A phenylalanine sits on an exposed strand of our target, with an aspartate in the loop just beyond it. The target is the transport-associated OB type 2 domain-containing protein from a Rhodospirillaceae bacterium, and facing it is a minibinder of 78 residues.

Here is the target: MTMSNRIAVFNDGVIQQLSTPDILYEKPENSFVAQFIGENNRMTGTIKKIDDTYCYADLDGGGSVKALKINVGSIGEKTQLSVRPERVTVNSSKTSGENSFLGEIKELIYLGDHIRARLEVCGNDEFIVKMPNEGNIQLSEGQSIDVSWSSEDIRALDFQ

And here is the starting binder: DEKYYNLTFELEFKGDKLVTIKATKTPAPPGSPYSVTYTYTEDTGNTKKIEVSLPNVPENPNGLLIFDDNVQVRIILR

Predicted complex (target, then binder):
């Protein structure tokens, strides 16, 4: 069942990535694949700094991120940042500037063992968070909450 | 006044492993057929070649080619 299913993603007749389903989801090589496969939180930013591992970008909607450097141009150019909804945590009290933002809850859907929340974050009102429904967190539409994610869970990709 | 294209994928398998994939997009004149074509070649010492042709796709065809253990190819257009 597992290992022999390989998937090629193509855009306008051009092969974008050929991998197993897990790799396409977890390690998309460009922004088209990141958006095409599964749910994706996409943000646009301007590259501020690049090192061997990370790309540091100022987001169009405000704030800054540290992301894995995957498919980026030069300092001053645009990048598209990709983070999967289940990699985002809420009300983590981290203030390090790693990747922490204020978000406004627009919609809550309770799905038994987890909650799917749609937020406005940095001007993007389609930002999705998937979190466990542990019964000890009270959330309401219109509420402001902190959202955060590891620099290992956000990918800096090509700007389209 | 829409534009349409013929999209052809050339696939090569060694055993059950896809080793080569190439894609070609060419303009499709009016009246082109609508049938998807799958052409399979016989094994040559563990090598299989498959050509998949999709006629009359719109501009910017996007999708997935899915390959399974039986060297079956499924195409999903979006």
């Amino acid at each position: 069942m597992t290992m022999s299913n390989r998937i090629a993603v193509f855009n306008d007749g051009v092969i974008q990535q050929l991998s197993t389903p897990d790799i396409l989801y977890e390690k998309p090589e460009n922004s088209f694949v990141a958006q095409f496969i599964g749910e994706n939180n996409r943000m646009t930013g301007t590259i501020k700094k690049i090192d061997d591992t990370y790309c540091y970008a100022d987001l169009d909607g405000g704030g800054s991120v540290k992301a894995l450097k995957i498919n980026v141009g030069s300092i001053g150019e645009k990048t598209q940042l990709s983070v999967r909804p289940e990699r985002v945590t809420v009300n983590s009290s981290k203030t390090s500037g790693e990747n922490s933002f204020l978000g406004e809850i627009k919609e809550l859907i309770y799905l038994g063992d987890h909650i799917r929340a749609r937020l406005e974050v940095c001007g993007n009102d389609e930002f999705i968070v998937k979190m466990p429904n542990e019964g000890n967190i009270q959330l309401s539409e219109g509420q402001s909450i902190d959202v955060s994610w590891s620099s290992e869970d956000i990918r800096a990709l090509d700007f389209q | 006044d829409e534009k349409y294209y013929n999209l052809t994928f050339e696939l090569e398998f060694k055993g059950d492993k896809l080793v080569t994939i190439k894609a070609t997009k060419t303009p499709a004149p009016p009246g082109s057929p609508y049938s998807v074509t799958y052409t399979y070649t016989e094994d040559t010492g563990n090598t299989k070649k498959i050509e998949v042709s999709l006629p009359n796709v719109p501009e910017n065809p996007n999708g997935l080619l899915i390959f399974d253990d039986n060297v079956q190819v499924r195409i999903i257009l979006r």

All the structures and binding outcomes I describe are computed predictions, not measurements.

That phenylalanine is target F10, and the aspartate is target D12. The binder lays its fifth strand alongside the target's, with binder G63, L65 and F67 forming backbone hydrogen bonds to target F10, A8 and R6. Around this seam, binder side chains meet F10 and other nonpolar target residues, including I7, V9, I15, L18 and F36. Each mutant is made from the best design so far and compared with it, so try guessing as we go.

We begin with L7V, which shortens a leucine on the binder's first strand that rests against target F10. The result is a predicted loss, and we keep the leucine. The mutant cannot be placed reliably on the target, so I can only suggest that valine fills this space less well in the starting design.

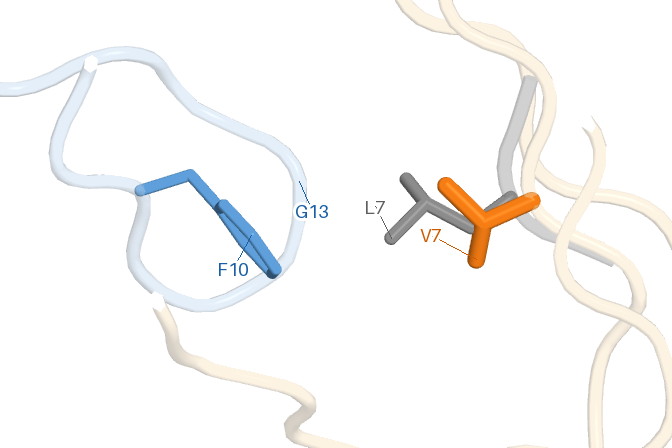
L7V is shown near target F10 and G13, with the old side chain gray, the new one orange and target residues blue. In every panel, a dashed line is a polar contact in that particular model; a bond that most other predictions lack is treated as absent in the text.

Now take L7V+N60G. Besides the leucine at target F10, this changes a loop asparagine that touches target D12 and hydrogen-bonds to it through the backbone. The pair is expected to reduce affinity greatly, and no dependable complex emerges. Since L7V alone costs less, glycine may add harmful flexibility to this version of the loop.

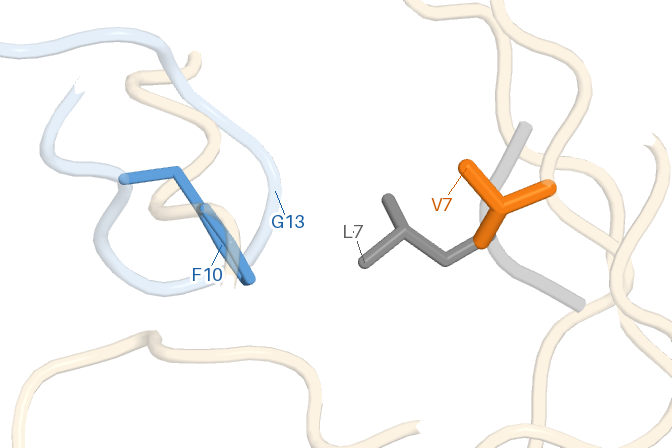
L7V appears near target F10 and G13, with the mutant laid onto the earlier design's pose.

In L64N+L77E, we replace a fifth-strand leucine lying against target I7, V9 and F36, and a sixth-strand leucine touching target F10. A large loss is predicted, with the binder's position left uncertain. Burying an amide or a carboxylate against nonpolar surface means giving up water without finding a new partner, so either replacement could be responsible.

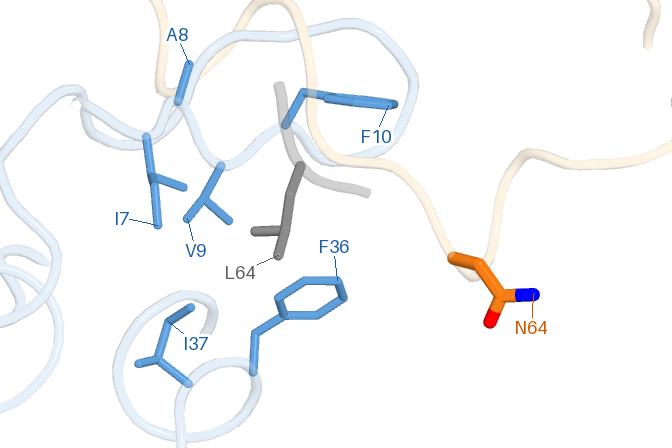
L64N is superimposed on the earlier pose, near target I7, V9 and F36.

Next comes L7R+L18I+L64Y. Binder L7 meets target F10, binder L18 on the second strand meets the target's own L18, and binder L64 covers target I7, V9 and F36. Predicted affinity falls sharply. We have no trustworthy geometry to inspect, and the added charge, altered branching and bulky phenol are all possible causes.

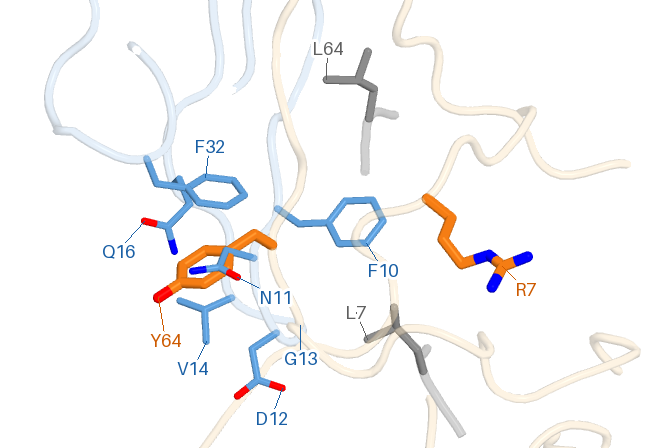
L64Y and L7R are overlaid on the earlier pose, with target F10, D12 and F32 among the residues drawn.

What about L7V+G63D+L64F? The leucines face target F10 and the target's I7, V9 and F36 patch, respectively, while binder G63 pairs with the backbone of target F10. This is a large predicted loss, and the docking is unresolved. An aspartate might crowd the paired strands where glycine fits easily, though its effect is not separated from the others.

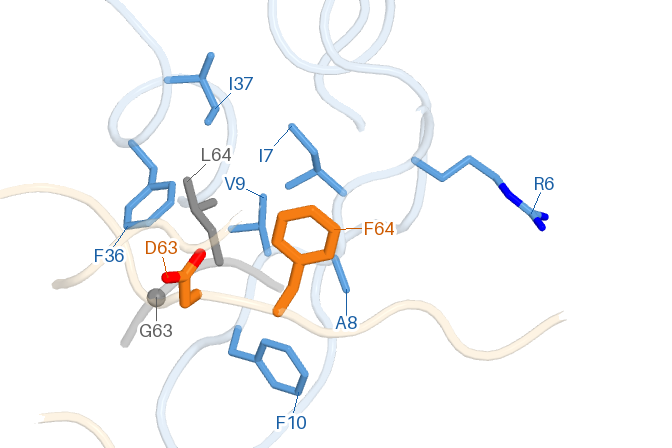
L64F and G63D are shown with target I7, V9, F10 and F36.

With A23I+I66R, we change a second-strand alanine touching target I15 and a fifth-strand isoleucine touching target I7. Together they are expected to reduce affinity substantially. No clear binding arrangement is found. Perhaps isoleucine overfills the alanine's space, or perhaps arginine is a poor neighbor for a hydrocarbon side chain.

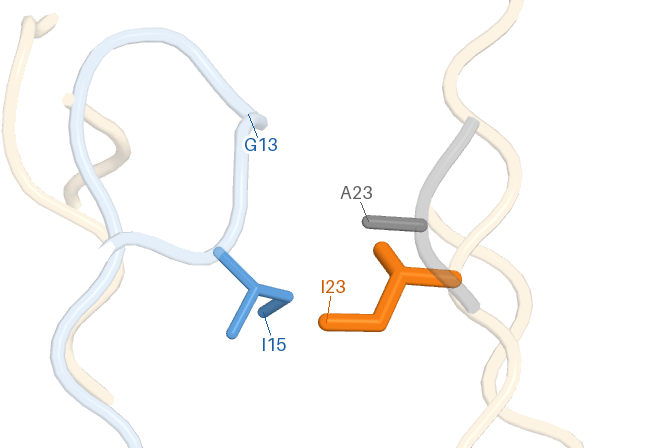
A23I is placed on the earlier pose beside target G13 and I15.

Consider A23L+L65D+R78M. Binder A23 again touches target I15, binder L65 pairs with target A8 and contacts both A8 and F10, and the binder's terminal R78 leans on target F36. The prediction is a heavy loss, without a settled complex. I suspect the aspartate, which favors strands poorly and brings charge to a nonpolar surface, but the other replacements may contribute.

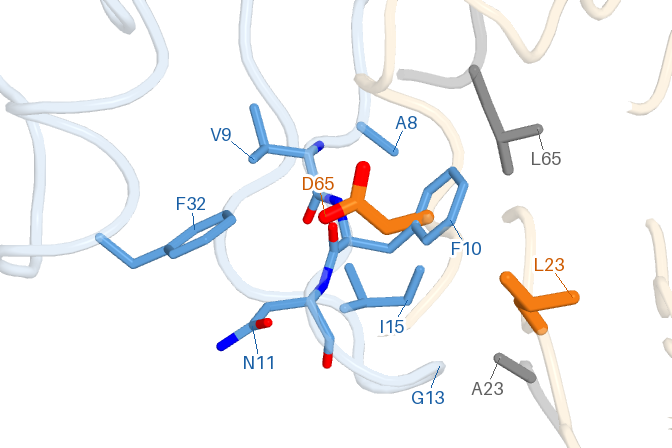
L65D and A23L are laid onto the earlier pose, near target A8, F10 and I15.

K25I+R78L exchanges two positive residues for hydrophobic ones. Binder K25, on the second strand, forms a salt bridge with target D12, and binder R78 lies against target F36. We get a predicted loss, so the starting design still stands. The new contacts are uncertain, but isoleucine cannot form that salt bridge, which may be part of the cost.

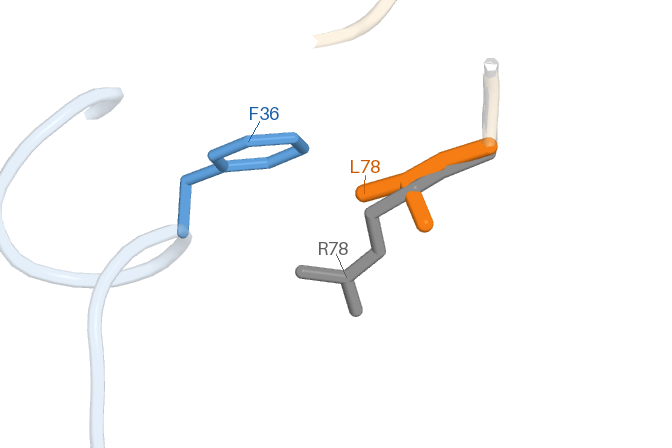
R78L is shown beside target F36.

Now for P61I, in the loop leading into the binder's fifth strand. The proline touches target D12 and has backbone hydrogen bonds with target D12 and G13. This replacement is expected to enhance affinity greatly, and we carry it forward. Binder I61 keeps the backbone bond to D12 but drops the proline's other contacts, and binder D69 loses its hydrogen bond to target S4. So the contacts do not explain the gain. Possibly, removing the proline ring lets the backbone enter the strand more comfortably.

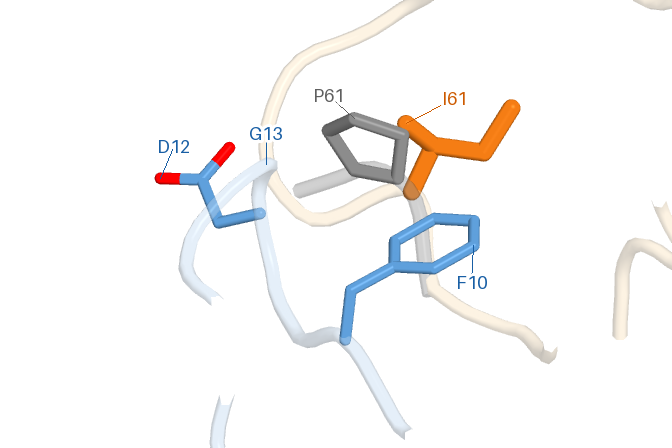
P61I is shown with target F10, D12 and G13.

On that background we try F9L, changing a first-strand ring that contacts target F10 and I15. A large predicted loss follows, and the binder no longer has a well-defined placement. Leucine is still hydrophobic, so the likely lesson is that this spot needs the reach or flat face of the ring.

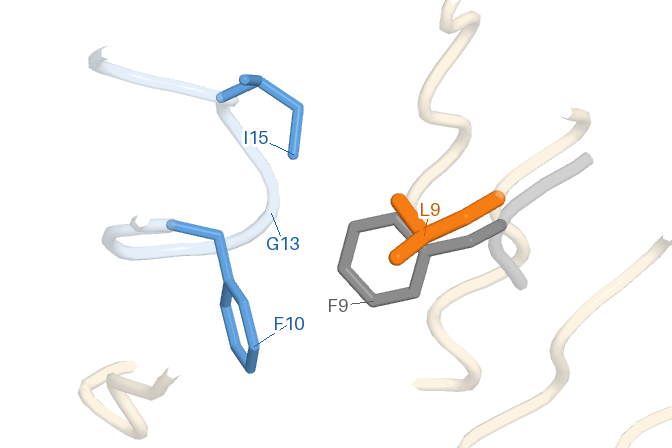
F9L is drawn near target F10, G13 and I15.

In L11I+F67I, the first-strand leucine has no lasting contact with the target, while the phenylalanine pairs with the backbone of target R6 and touches target R6 and L18. Here we have a predicted gain, and both replacements join the best design so far. Binder I67 keeps the R6 interactions but leaves target L18, binder I11 stays out of steady contact, and binder K25 gains a hydrogen bond to the backbone of target D12. Isoleucine's preference for strands might help at either position.

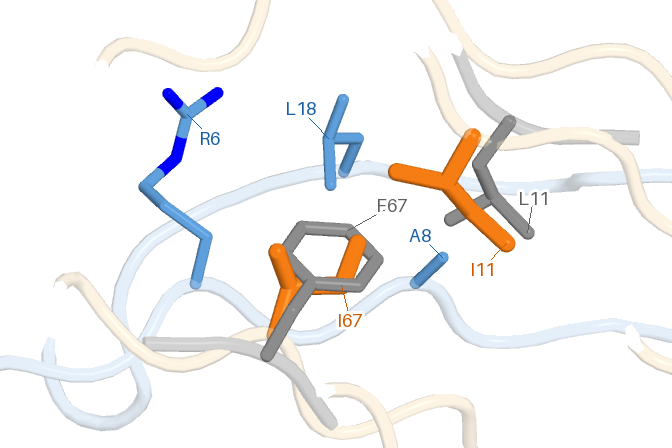
F67I and L11I are shown with target R6, A8 and L18.

We return to L7V, with the binder's leucine now resting against target G13. Modelled affinity drops steeply. Valine still reaches G13, but binder N62 loses its hydrogen bond to the backbone of target D12. The cost may therefore be indirect, depending on how the nearby binder loop sits.

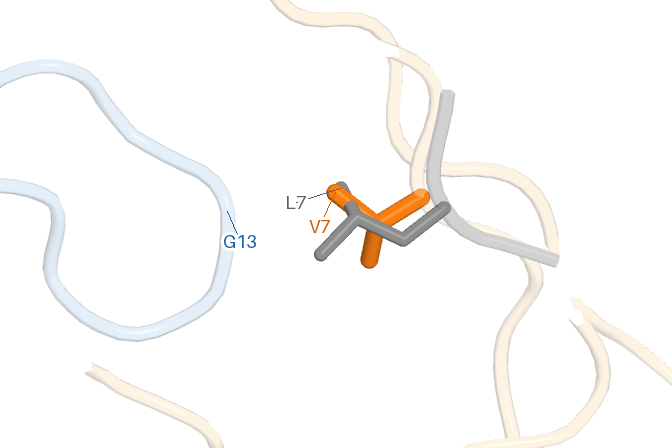
L7V is drawn beside target G13.

Take I21M+I75S. Binder I21, on the second strand, contacts target I15 and L18, and binder I75, on the sixth, contacts target F10. The pair is expected to reduce affinity severely, and its orientation on the target is unclear. Serine probably leaves F10 less covered, while flexible methionine may fit less snugly than isoleucine.

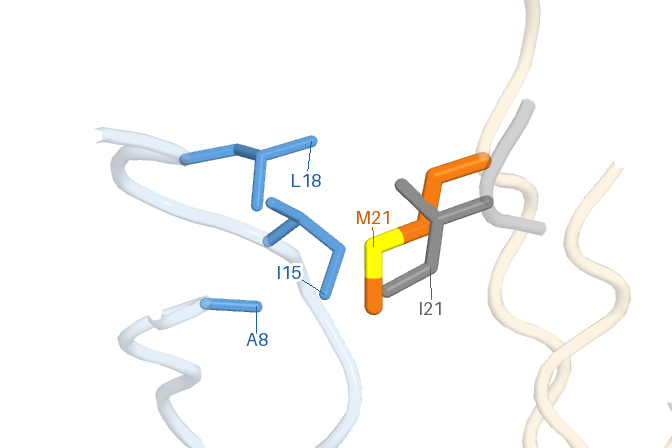
I21M is shown near target A8, I15 and L18.

L65G removes the side chain lying over target A8 and F10, at a position whose backbone pairs with A8. The predicted loss is large, with no reliable structure of the complex. Glycine can still make backbone hydrogen bonds, so I infer that this position also needs nonpolar bulk, a firmer strand, or both.

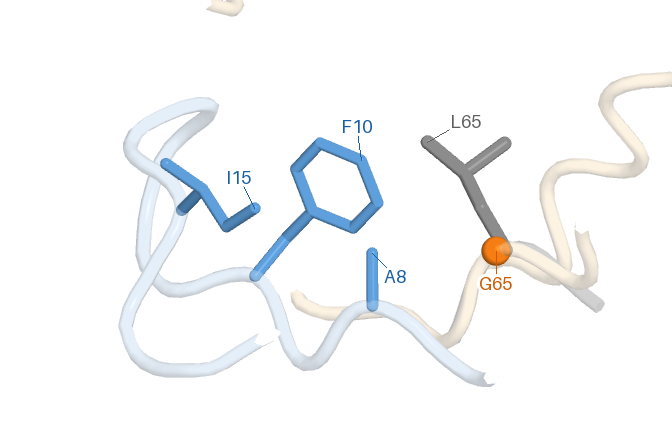
L65G is shown with target A8, F10 and I15.

Now consider I61S+N62S+D69E. In the best design so far, binder I61 has backbone bonds to target D12 and G13. Binder N62 touches target N11, F32 and F36 and hydrogen-bonds to the D12 backbone, while D69, in a binder loop, only grazes target S4. The combination is expected to enhance affinity, and we keep all three. Binder S61 retains the D12 backbone bond, S62 retains contact with N11 and F36, and E69 reaches target M3. Binder L7 eases away from target G13. The new M3 contact or a less crowded loop could help, but no single replacement can take the credit.

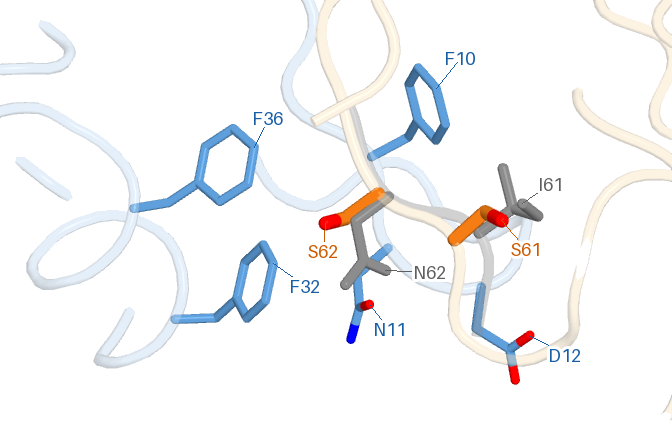
N62S and I61S are drawn with target N11, D12, F32 and F36.

Here is N60G by itself, at the loop residue whose backbone hydrogen-bonds to target D12. Predicted affinity is essentially unchanged, and we stay with asparagine. Glycine makes the same bond, which suggests that the side chain matters little in this serine-containing loop.

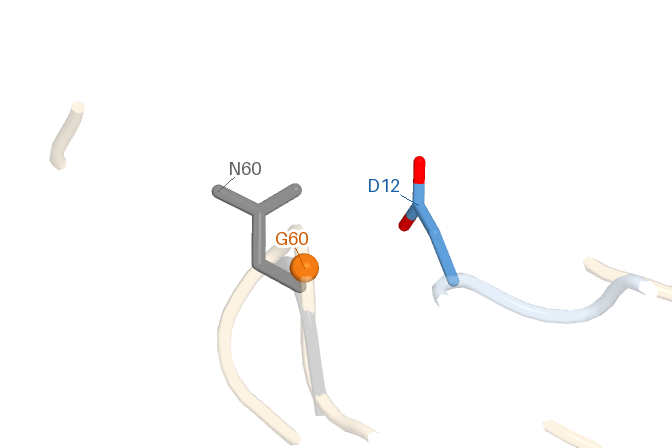
N60G is shown beside target D12.

In L7R+L64F+E69K, binder L7 starts out just brushing target F10 and G13, L64 covers target I7, V9 and F36, and E69 touches target M3. The mutant comes out as a predicted loss. Yet binder R7 contacts target D12 and G13, forming a salt bridge with D12, and F64 adds target I37. Binder K69 gives up M3 and only skims target T2 and N5. Losing M3, or accommodating the larger side chains, may outweigh the added contacts.

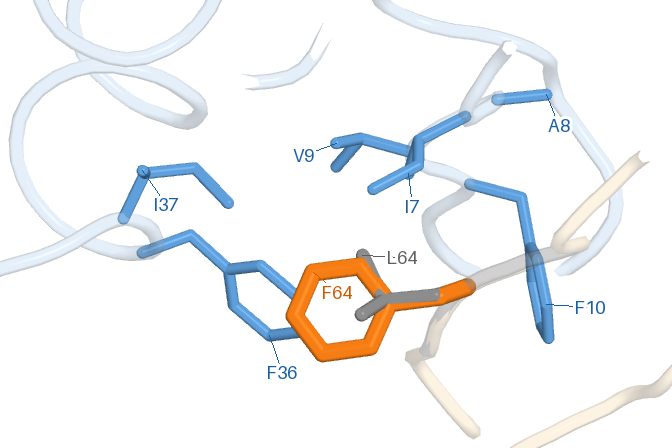
L64F is shown among target I7, V9, F36 and I37.

What happens with L7V+R78N? The leucine lightly touches target F10 and G13, and the arginine lies against target F36 and hydrogen-bonds to its backbone. The prediction is about level, so neither is adopted. Binder V7 contacts G13, and N78 stays against F36 without the hydrogen bond. Valine's earlier cost may depend on the surrounding loop, where binder N62 has since been replaced, although compensation by N78 is also possible.

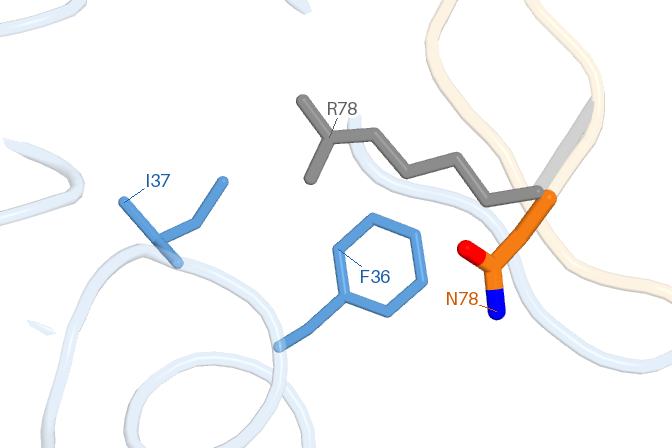
R78N is drawn near target F36 and I37.

Y5V+D43E changes residues on the binder's first and third strands, neither in sustained contact with the target. No appreciable change in affinity is expected, and we leave both behind. The new residues also make no steady contact, which probably explains the tolerance. Elsewhere, binder K25 gains contact with target G13, and binder N60 loses its backbone bond to target D12.

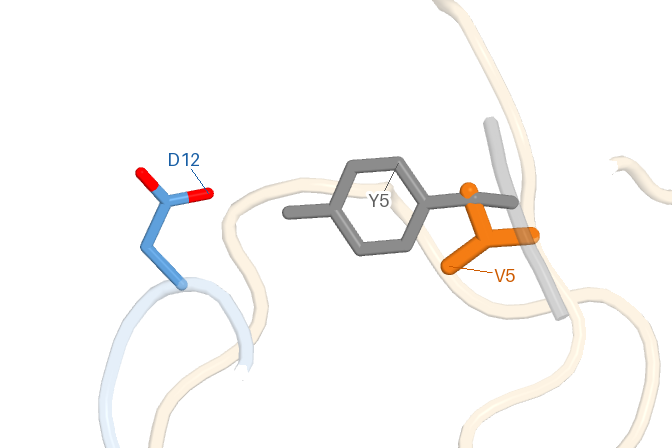
Y5V is shown with target D12.

So the best design overall carries L11I+P61S+N62S+F67I+D69E, with position 61 reaching serine by way of isoleucine. It represents a large predicted gain over the start, and its interface is modelled with confidence.

Here is its sequence: DEKYYNLTFEIEFKGDKLVTIKATKTPAPPGSPYSVTYTYTEDTGNTKKIEVSLPNVPENSSGLLIIDENVQVRIILR

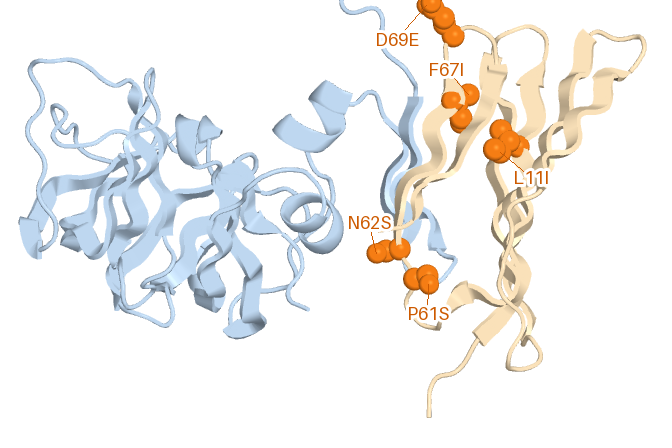
The whole final complex is shown with the target pale blue, the binder pale orange and side chains that differ from the start as orange spheres.

What, then, does this target want? The predictions favor a paired strand, with binder G63, L65 and I67 bonding to the backbone of target F10, A8 and R6. They favor nonpolar cover around it: an aromatic ring at binder position 9 against target F10 and I15, leucine at 65 over target A8, and leucine at 64 against target I7, V9 and F36. Binder I75 and L77 also cover target F10, while binder L18 and I21 meet target L18 and I15. Of these side chains, only F9 and L65 are tested alone, so the case for them is firmest.

Toward target D12, the predictions favor a lysine at binder position 25 for the salt bridge, and backbone hydrogen bonds from a loop without proline at 61. At the edges, the favored design puts a small serine at 62, a glutamate at 69 against target M3, and an arginine at 78 against target F36, where asparagine also seems tolerated. They argue against shrinking the central hydrophobic side chains, putting charge among them, or adding bulk simply to collect more contacts.